# Mutational analysis of a nanobody against a Bacillaceae DUF1428 family protein

Target, the DUF1428 family protein: MYTVLCFFRVKKKNVEQFVKMTRKSGDILESHGTISHHVYFSNMLTGRQGSMGVLNLMEVDEDEELLMAQSVFNSEDHYYEVMKSVKSNDMIHYLDEYLKDLVEMTRVVTSSFTTKHPQ

Starting nanobody: QVQLVESGGGVVQPGRSLRLSCAASGSISNVFEMGWYRQAPGKQRELVASIILKSGSTNYADSVKGRFTISRDNSKNTMYLQMNSLKPEDTAVYYCYAQTLDGLYPFFGKIDDYWGQGTQVTVSS

Predicted structure:
């Protein structure tokens, strides 16, 4: 399994449109083989019992929401296959440019994780 | 950008071998796939072989399986195509290509293609 996790600071006024457009992107990704795609609203962001909370790592302004999106793939190779499959999709390119206008790219946090570890 | 320089093409007799090289330079950290296409006169450009750099997974056209081998040397940022048992139908211009992926979900990543100038392979009796 391979997963991509992205965190977005989105102006509250833009959250509805961001979620709508991200959902459309997710539908296209799933139609091209992505296992699952979900957008999550923040819920508990503060630390507990000695742990750090996300707000210790990411500054979120009062006029912003912190959203998290997760996409899941069978493998990193599968992730590249899906990206290649959507490369020529005009709607994906439109949605990508649209989403970039709703966020500040330098404040987007991206990460990927895998369950497969080389032995 | 990514710059690709092919070498190793030439004229050979059927049944002989050639080894093509593709040296990559520039902003190569985002390259996830490299490979070879070929184009014979009057035909469409077709995939010959590809390799995913991180996993080492390879893909070959049916027409070259068992005869051609794609490999890479990470220390030199160089990809190779070993072409054995060459046939007249392998005659074509061979192009090295590289694909870069910039970005991650949810910005579906931007895939850019880079191509070498091409090298002629001629297999004639």
């Amino acid at each position: 399994m391979y997963t991509v996790l992205c965190f977005f600071r989105v102006k509250k006024k833009n959250v509805e449109q961001f979620v709508k457009m991200t959902r459309k992107s997710g539908d296209i990704l799933e139609s091209h083989g992505t296992i699952s795609h979900h957008v999550y609203f923040s819920n508990m962001l503060t630390g507990r019992q000695g742990s750090m909370g996300v707000l210790n790592l990411m500054e979120v302004d009062e006029d912003e929401e912190l959203l998290m999106a997760q996409s899941v793939f069978n493998s990193e190779d599968h992730y590249y296959e899906v990206m290649k499959s959507v490369k020529s999709n005009d709607m994906i390119h439109y949605l990508d440019e649209y989403l970039k206008d709703l966020v500040e790219m330098t404040r987007v946090v991206t990460s990927s994780f895998t369950t497969k570890h080389p032995q | 950008q990514v710059q690709l320089v092919e070498s190793g093409g030439g004229v050979v007799q059927p049944g002989r071998s050639l080894r093509l090289s593709c040296a990559a330079s520039g902003s190569i950290s985002n390259v996830f796939e490299m490979g070879w296409y070929r184009q014979a006169p009057g035909k469409q450009r077709e995939l010959v072989a590809s390799i995913i750099l991180k996993s080492g997974s390879t893909n070959y056209a049916d027409s070259v399986k068992g005869r051609f081998t794609i490999s890479r040397d990470n220390s030199k940022n160089t990809m190779y195509l070993q072409m054995n048992s060459l046939k007249p139908e392998d005659t074509a211009v061979y192009y090295c290509y590289a694909q870069t992926l910039d970005g991650l979900y949810p910005f579906f990543g931007k895939i850019d293609d880079y191509w070498g100038q091409g090298t002629q392979v001629t297999v004639s009796s």

Residues are numbered sequentially along each chain, without an antibody scheme. All structures and binding outcomes here are predicted rather than measured.

The site combines a largely hydrophobic cleft, lined by target strand residues V4, C6, F8 and A69 and helical residues L29, I92 and L99, with a charged helix running through E76, D77, Y80, K84 and K87. Binder CDR3 residues 104–108 occupy the cleft, while CDR1, CDR2 and the flanks of CDR3 meet the helix.

## S57Y + Y105E

This candidate is computed to be strongly unfavorable relative to the starting design. Binder S57 originally hydrogen-bonds to target D77, and binder Y105 lies against target V4, L29, H37 and A69. The mutant cannot be placed reliably. Burying glutamate is a plausible cause, although S57Y may contribute.

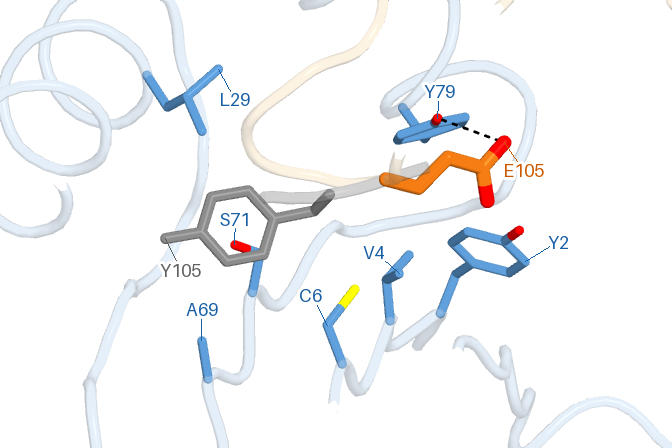
Y105E, with the old side chain gray, the new orange, and target residues including V4, L29 and A69 blue. Here and below, any dashes link polar atoms that lie close in one sampled model; some don't hold up in repeat predictions, and the text doesn't count them.

## I52F + L101Y

The modelled interface improves, making this the current lead. Binder F52 retains target D77 and exchanges Y80 for E81. Binder Y101 keeps target Y79 and Y80 and adds M83. The larger rings may cover the helix better, but their contributions cannot be separated.

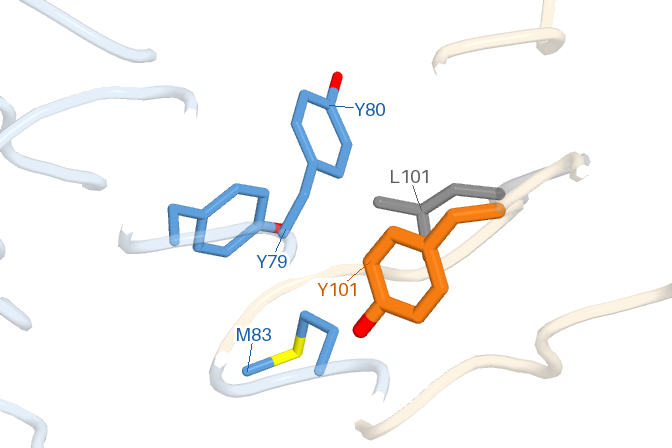
L101Y beside target Y79, Y80 and M83.

## K54R + L104S

Predicted affinity is essentially unchanged, and the lead stands. Arginine preserves the salt bridge to target E76, while serine only grazes target T110, where leucine rested. That hydrophobic contact appears dispensable.

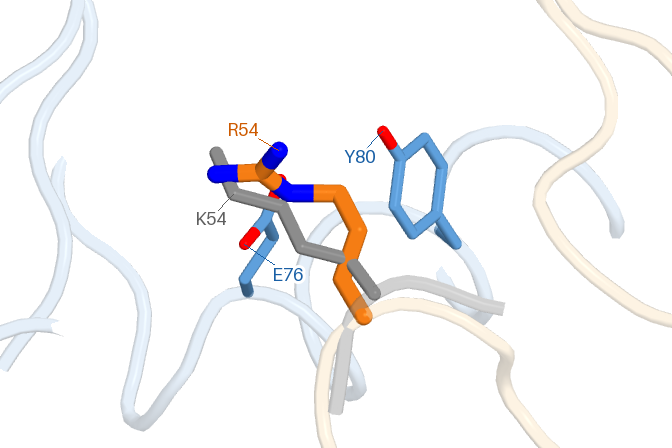
K54R beside target E76 and Y80.

## K54R + D113E

This pair is computed to be neutral and is not retained. Binder R54 again pairs with target E76, but binder position 113 loses its salt bridge to target K87, suggesting that this bridge is not essential.

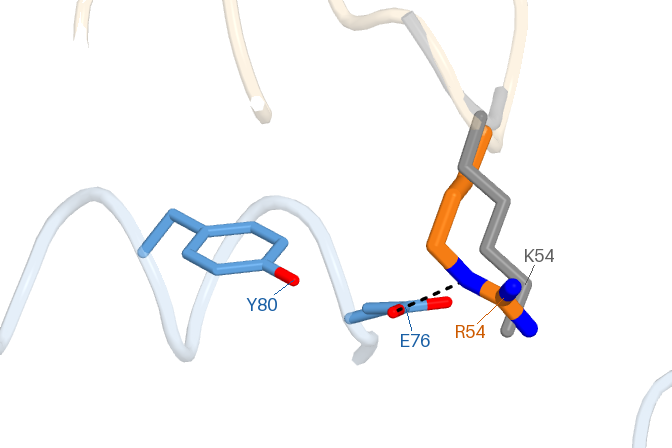
K54R with target E76 and Y80.

## Y105F + I111L

The modelled interface holds level, leaving the lead in place. Binder Y105 fits broadly into the cleft and hydrogen-bonds to target H37 and S71; phenylalanine, lacking the hydroxyl, keeps only target V4. Binder L111 preserves contact with target M83, K84 and K87. The contacts do not explain why the losses cost so little.

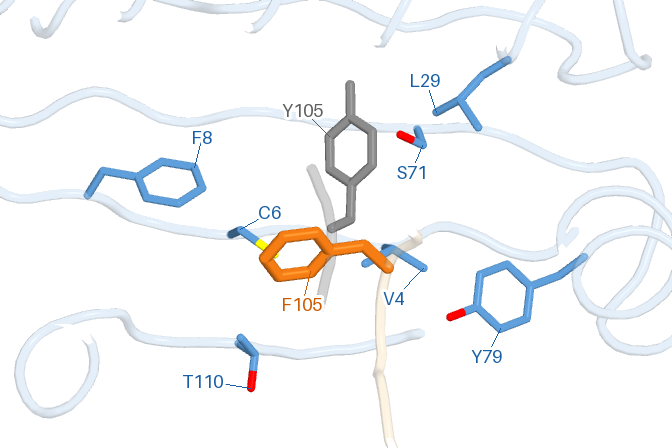
Y105F among target V4, C6, L29 and S71.

## F32L + S55H + F107D

These mutations are expected to reduce affinity sharply, and no dependable binding geometry emerges. In the lead, binder F32 rests on target Y80 and K84, binder S55 hydrogen-bonds to target D77, and binder F107 nestles among target F8, L99, K100, V103 and M105. Aspartate probably suits that nonpolar pocket poorly, though its effect is not isolated.

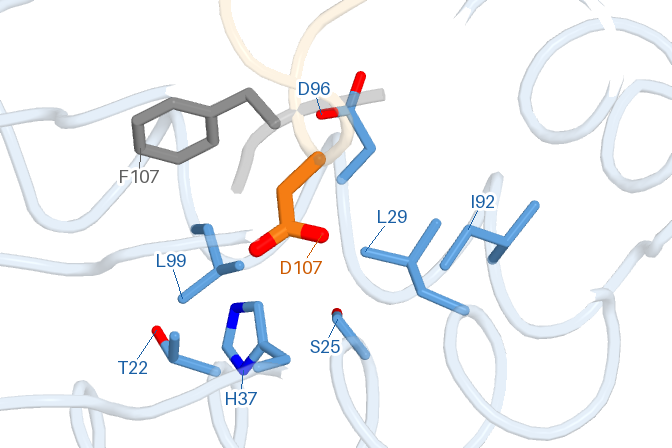
F107D with target L29, I92, D96 and L99.

## F52H + K54Y

The modelled interface deteriorates severely. Binder H52 keeps target D77 but loses E81. Binder Y54 touches target E76 and Y80 but cannot form the former salt bridge, and CDR3 contacts also shift. Removing a positive charge beside this acidic patch may account for part of the decline.

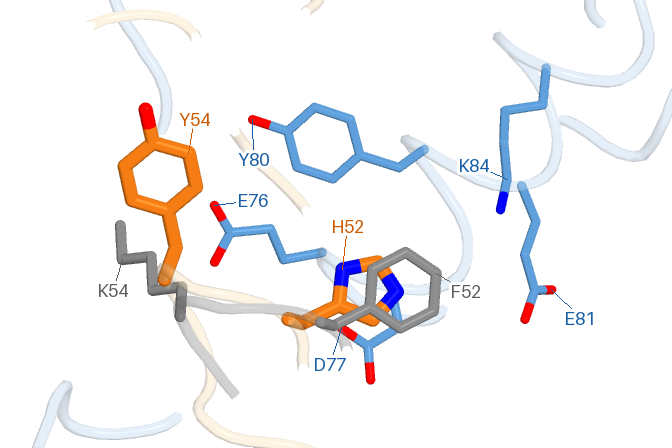
F52H + K54Y facing target E76, D77, Y80 and E81.

## Q99W + P106L + F107K

This candidate is computed to be highly unfavorable, and its placement is uncertain. In the lead, binder Q99 skims target K84 and K87, while binder P106 fits against target C6, F8 and T22. Added bulk, loss of proline's rigidity and a charge in the pocket of binder F107 could each interfere.

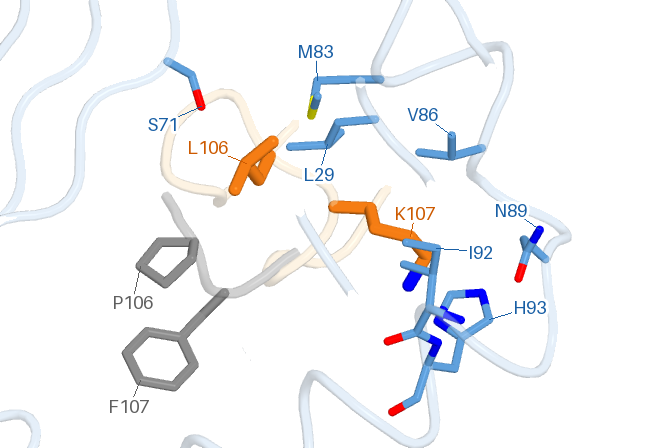
F107K + P106L overlaid on the earlier pose, near target L29, M83, V86 and I92.

## F32W + F108L

The pair is expected to reduce affinity. Binder W32 keeps target Y80 but trades K84 for E76 and Y79. Binder L108 retains the backbone hydrogen bond to target D96 and gains V86, yet loses S25 and L29. Leucine may span the cleft less well, although contacts rearrange elsewhere too.

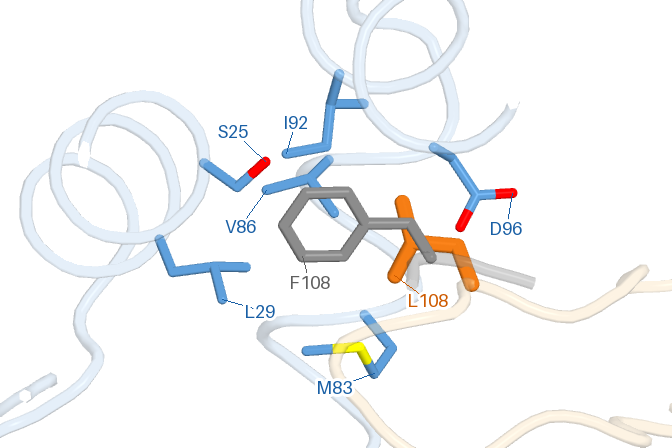
F108L among target S25, L29, V86 and I92.

## F52D + F107E

The modelled interface deteriorates greatly, leaving no credible arrangement of the complex. One carboxylate replaces the ring beside acidic target D77 and E81, and another replaces the ring beside target L99 and V103. Charge repulsion and the cost of burial are both likely.

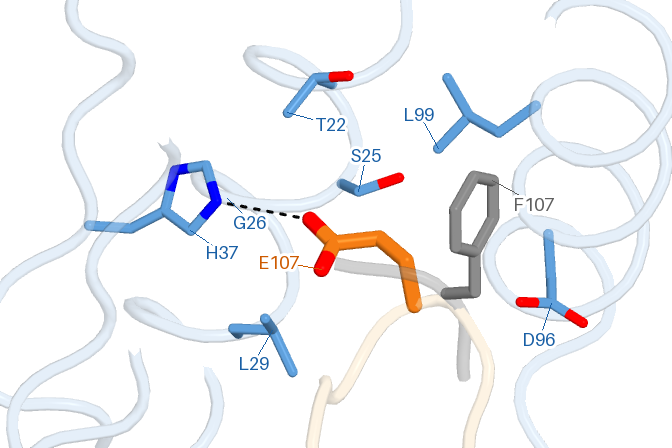
F107E with target T22, L29, D96 and L99.

## L104F + Y105R + I111V

Expected affinity stays about the same, so the lead is kept. Binder F104 extends from target T110 to C6, M105 and V108, whereas binder R105 retains only target V4. Binder V111 preserves the helix contacts. Gains may offset losses; in any case, position 105 can accept a long, positively charged side chain here.

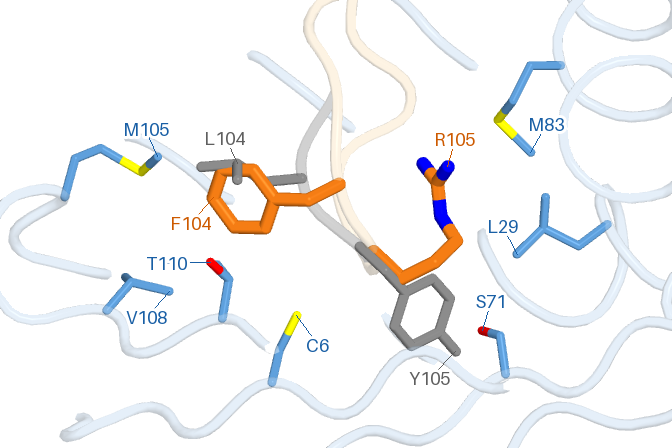
Y105R + L104F among target C6, L29, M105 and T110.

## Q99L + T100S + D113E

This combination is computed to be favorable and becomes the current lead. Binder L99 only brushes target K84, position 100 still makes no lasting contact, and binder E113 this time keeps the bridge to target K87. The benefit may come indirectly through loop shape: the binder's G103 backbone now hydrogen-bonds to target Y79, and binder Y105 switches its hydrogen bond from target H37 to the T22 backbone.

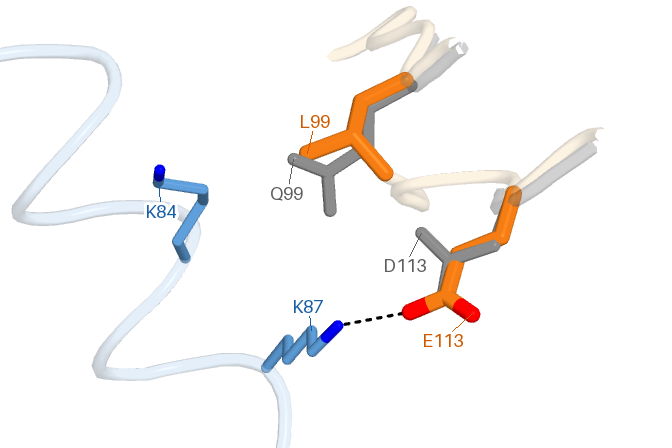
D113E + Q99L beside target K84 and K87.

## S57D + P106T

These mutations are computed to be unfavorable. Binder D57 puts a like charge beside target D77, where serine made a hydrogen bond. Binder T106 keeps target F8 but loses C6, T22 and L99, and neighboring binder Y105 also sheds contacts. Repulsion and poorer filling of the cleft may both matter.

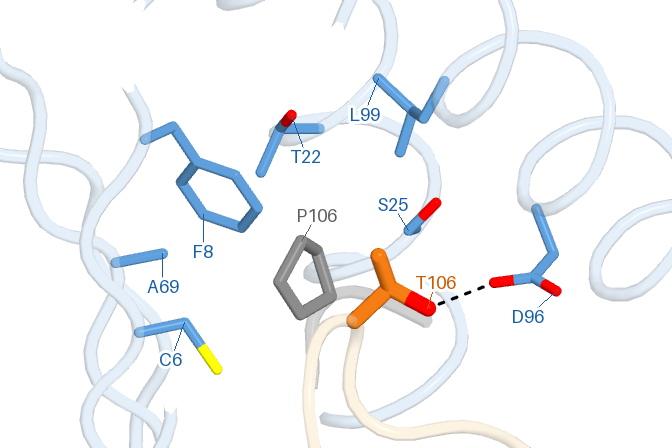
P106T among target C6, F8, T22 and L99.

## E33D + S57R

The modelled interface deteriorates. Binder D33 retains the bridge to target K84 and escapes the like charge of E81, while binder R57 replaces a hydrogen bond with salt bridges to target D77 and E81. These apparently attractive contacts leave the result unexplained.

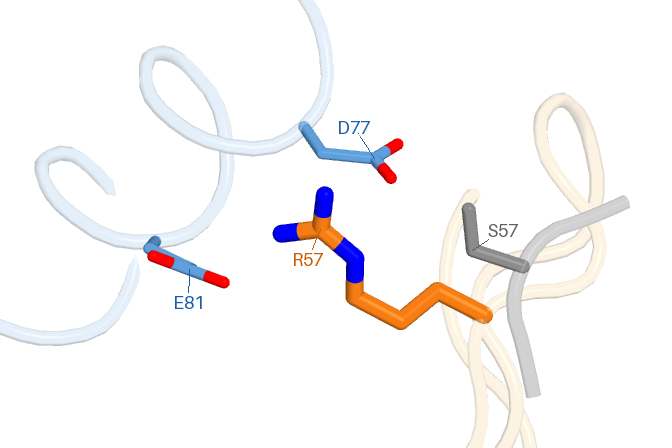
S57R beside target D77 and E81.

## F32W + K54H

This candidate is expected to reduce affinity. Binder W32 keeps target Y80 and K84, but binder H54 offers target E76 a hydrogen bond in place of a salt bridge. The CDR3 hydrogen bonds to target Y79 and T22 also disappear. Histidine's largely neutral state may be responsible, as may tryptophan's bulk.

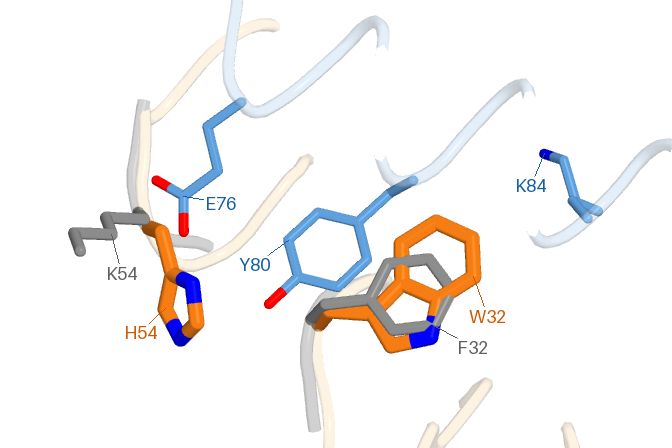
F32W + K54H facing target E76, Y80 and K84.

## G103V + F108I

The pair is computed to be unfavorable. Binder V103 loses the backbone hydrogen bond to target Y79. Binder I108 keeps target I92 and D96 and gains M83, but gives up S25, I28, L29 and V86. Branching close to the backbone may suit this loop poorly.

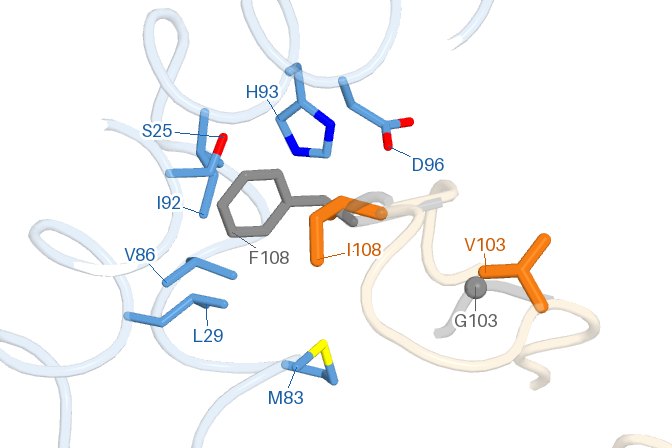
F108I + G103V with target S25, L29, I92 and D96.

## K54R + L104S

On the current lead, this pair is expected to enhance affinity, and it is carried forward. Binder R54 keeps the bridge to target E76, and binder S104 retains target T110 while releasing V4. Nearby, binder P106 gains target A69, binder F107 exchanges target F8 for C6 and F18, and binder F108 leaves target S25 and L29. The pair was previously neutral, so its benefit appears to depend on Q99L + T100S + D113E, perhaps through a reseating of CDR3.

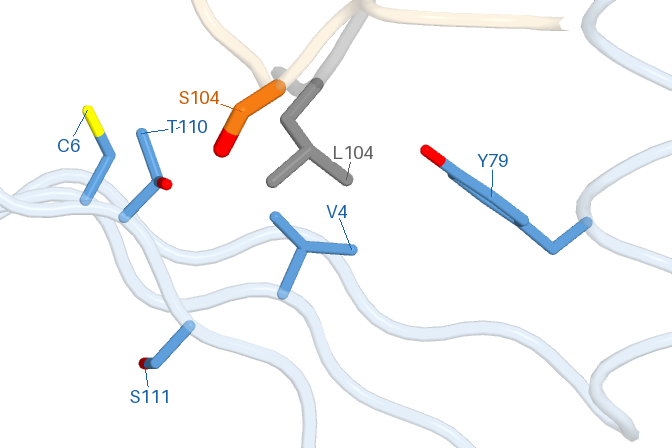
L104S beside target V4, C6 and T110.

## The resulting design

The best design carries I52F + K54R + Q99L + T100S + L101Y + L104S + D113E. Its interface is confidently modelled and is computed to be far more favorable than the starting one.

Final sequence: QVQLVESGGGVVQPGRSLRLSCAASGSISNVFEMGWYRQAPGKQRELVASIFLRSGSTNYADSVKGRFTISRDNSKNTMYLQMNSLKPEDTAVYYCYALSYDGSYPFFGKIDEYWGQGTQVTVSS

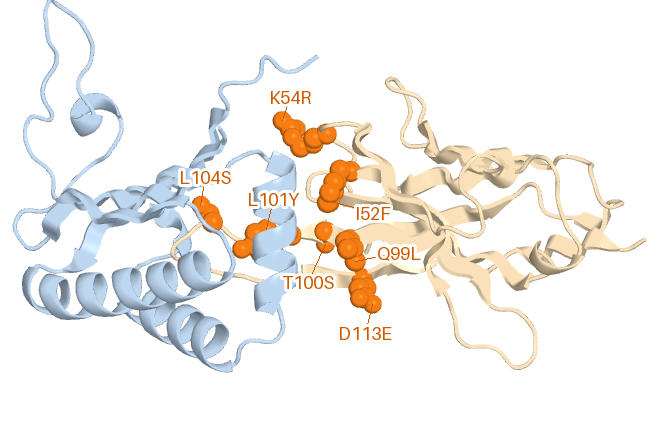
The final complex, with the target pale blue, the binder pale orange and mutated side chains as orange spheres.

## What the target asks of a binder

In the cleft, the predictions favor a nonpolar CDR3 tip: binder P106 against target C6 and F8, binder F107 against target L99, V103 and M105, and binder F108 against target M83 and I92. Binder glycines 103 and 109 add backbone hydrogen bonds to target Y79 and D96, respectively. Binder positions 104, 105 and 111 are more tolerant.

Along the helix, they favor aromatic binder residues F32, F52 and Y101, lysine or arginine at 54 opposite target E76, and small hydrogen-bonding serines at 55 and 57 beside target D77. Acidic binder residues 33 and 113 complement target K84 and K87.

Candidates fare worse in the predictions when they include a charge at binder position 107, an acid at 52, 57 or 105, arginine at 57, tryptophan at 32, loss of the positive charge at 54, or replacement of G103, P106 or F108. Because the mutations come in combinations, these preferences remain inferences, and a change that is neutral in one design may help in another.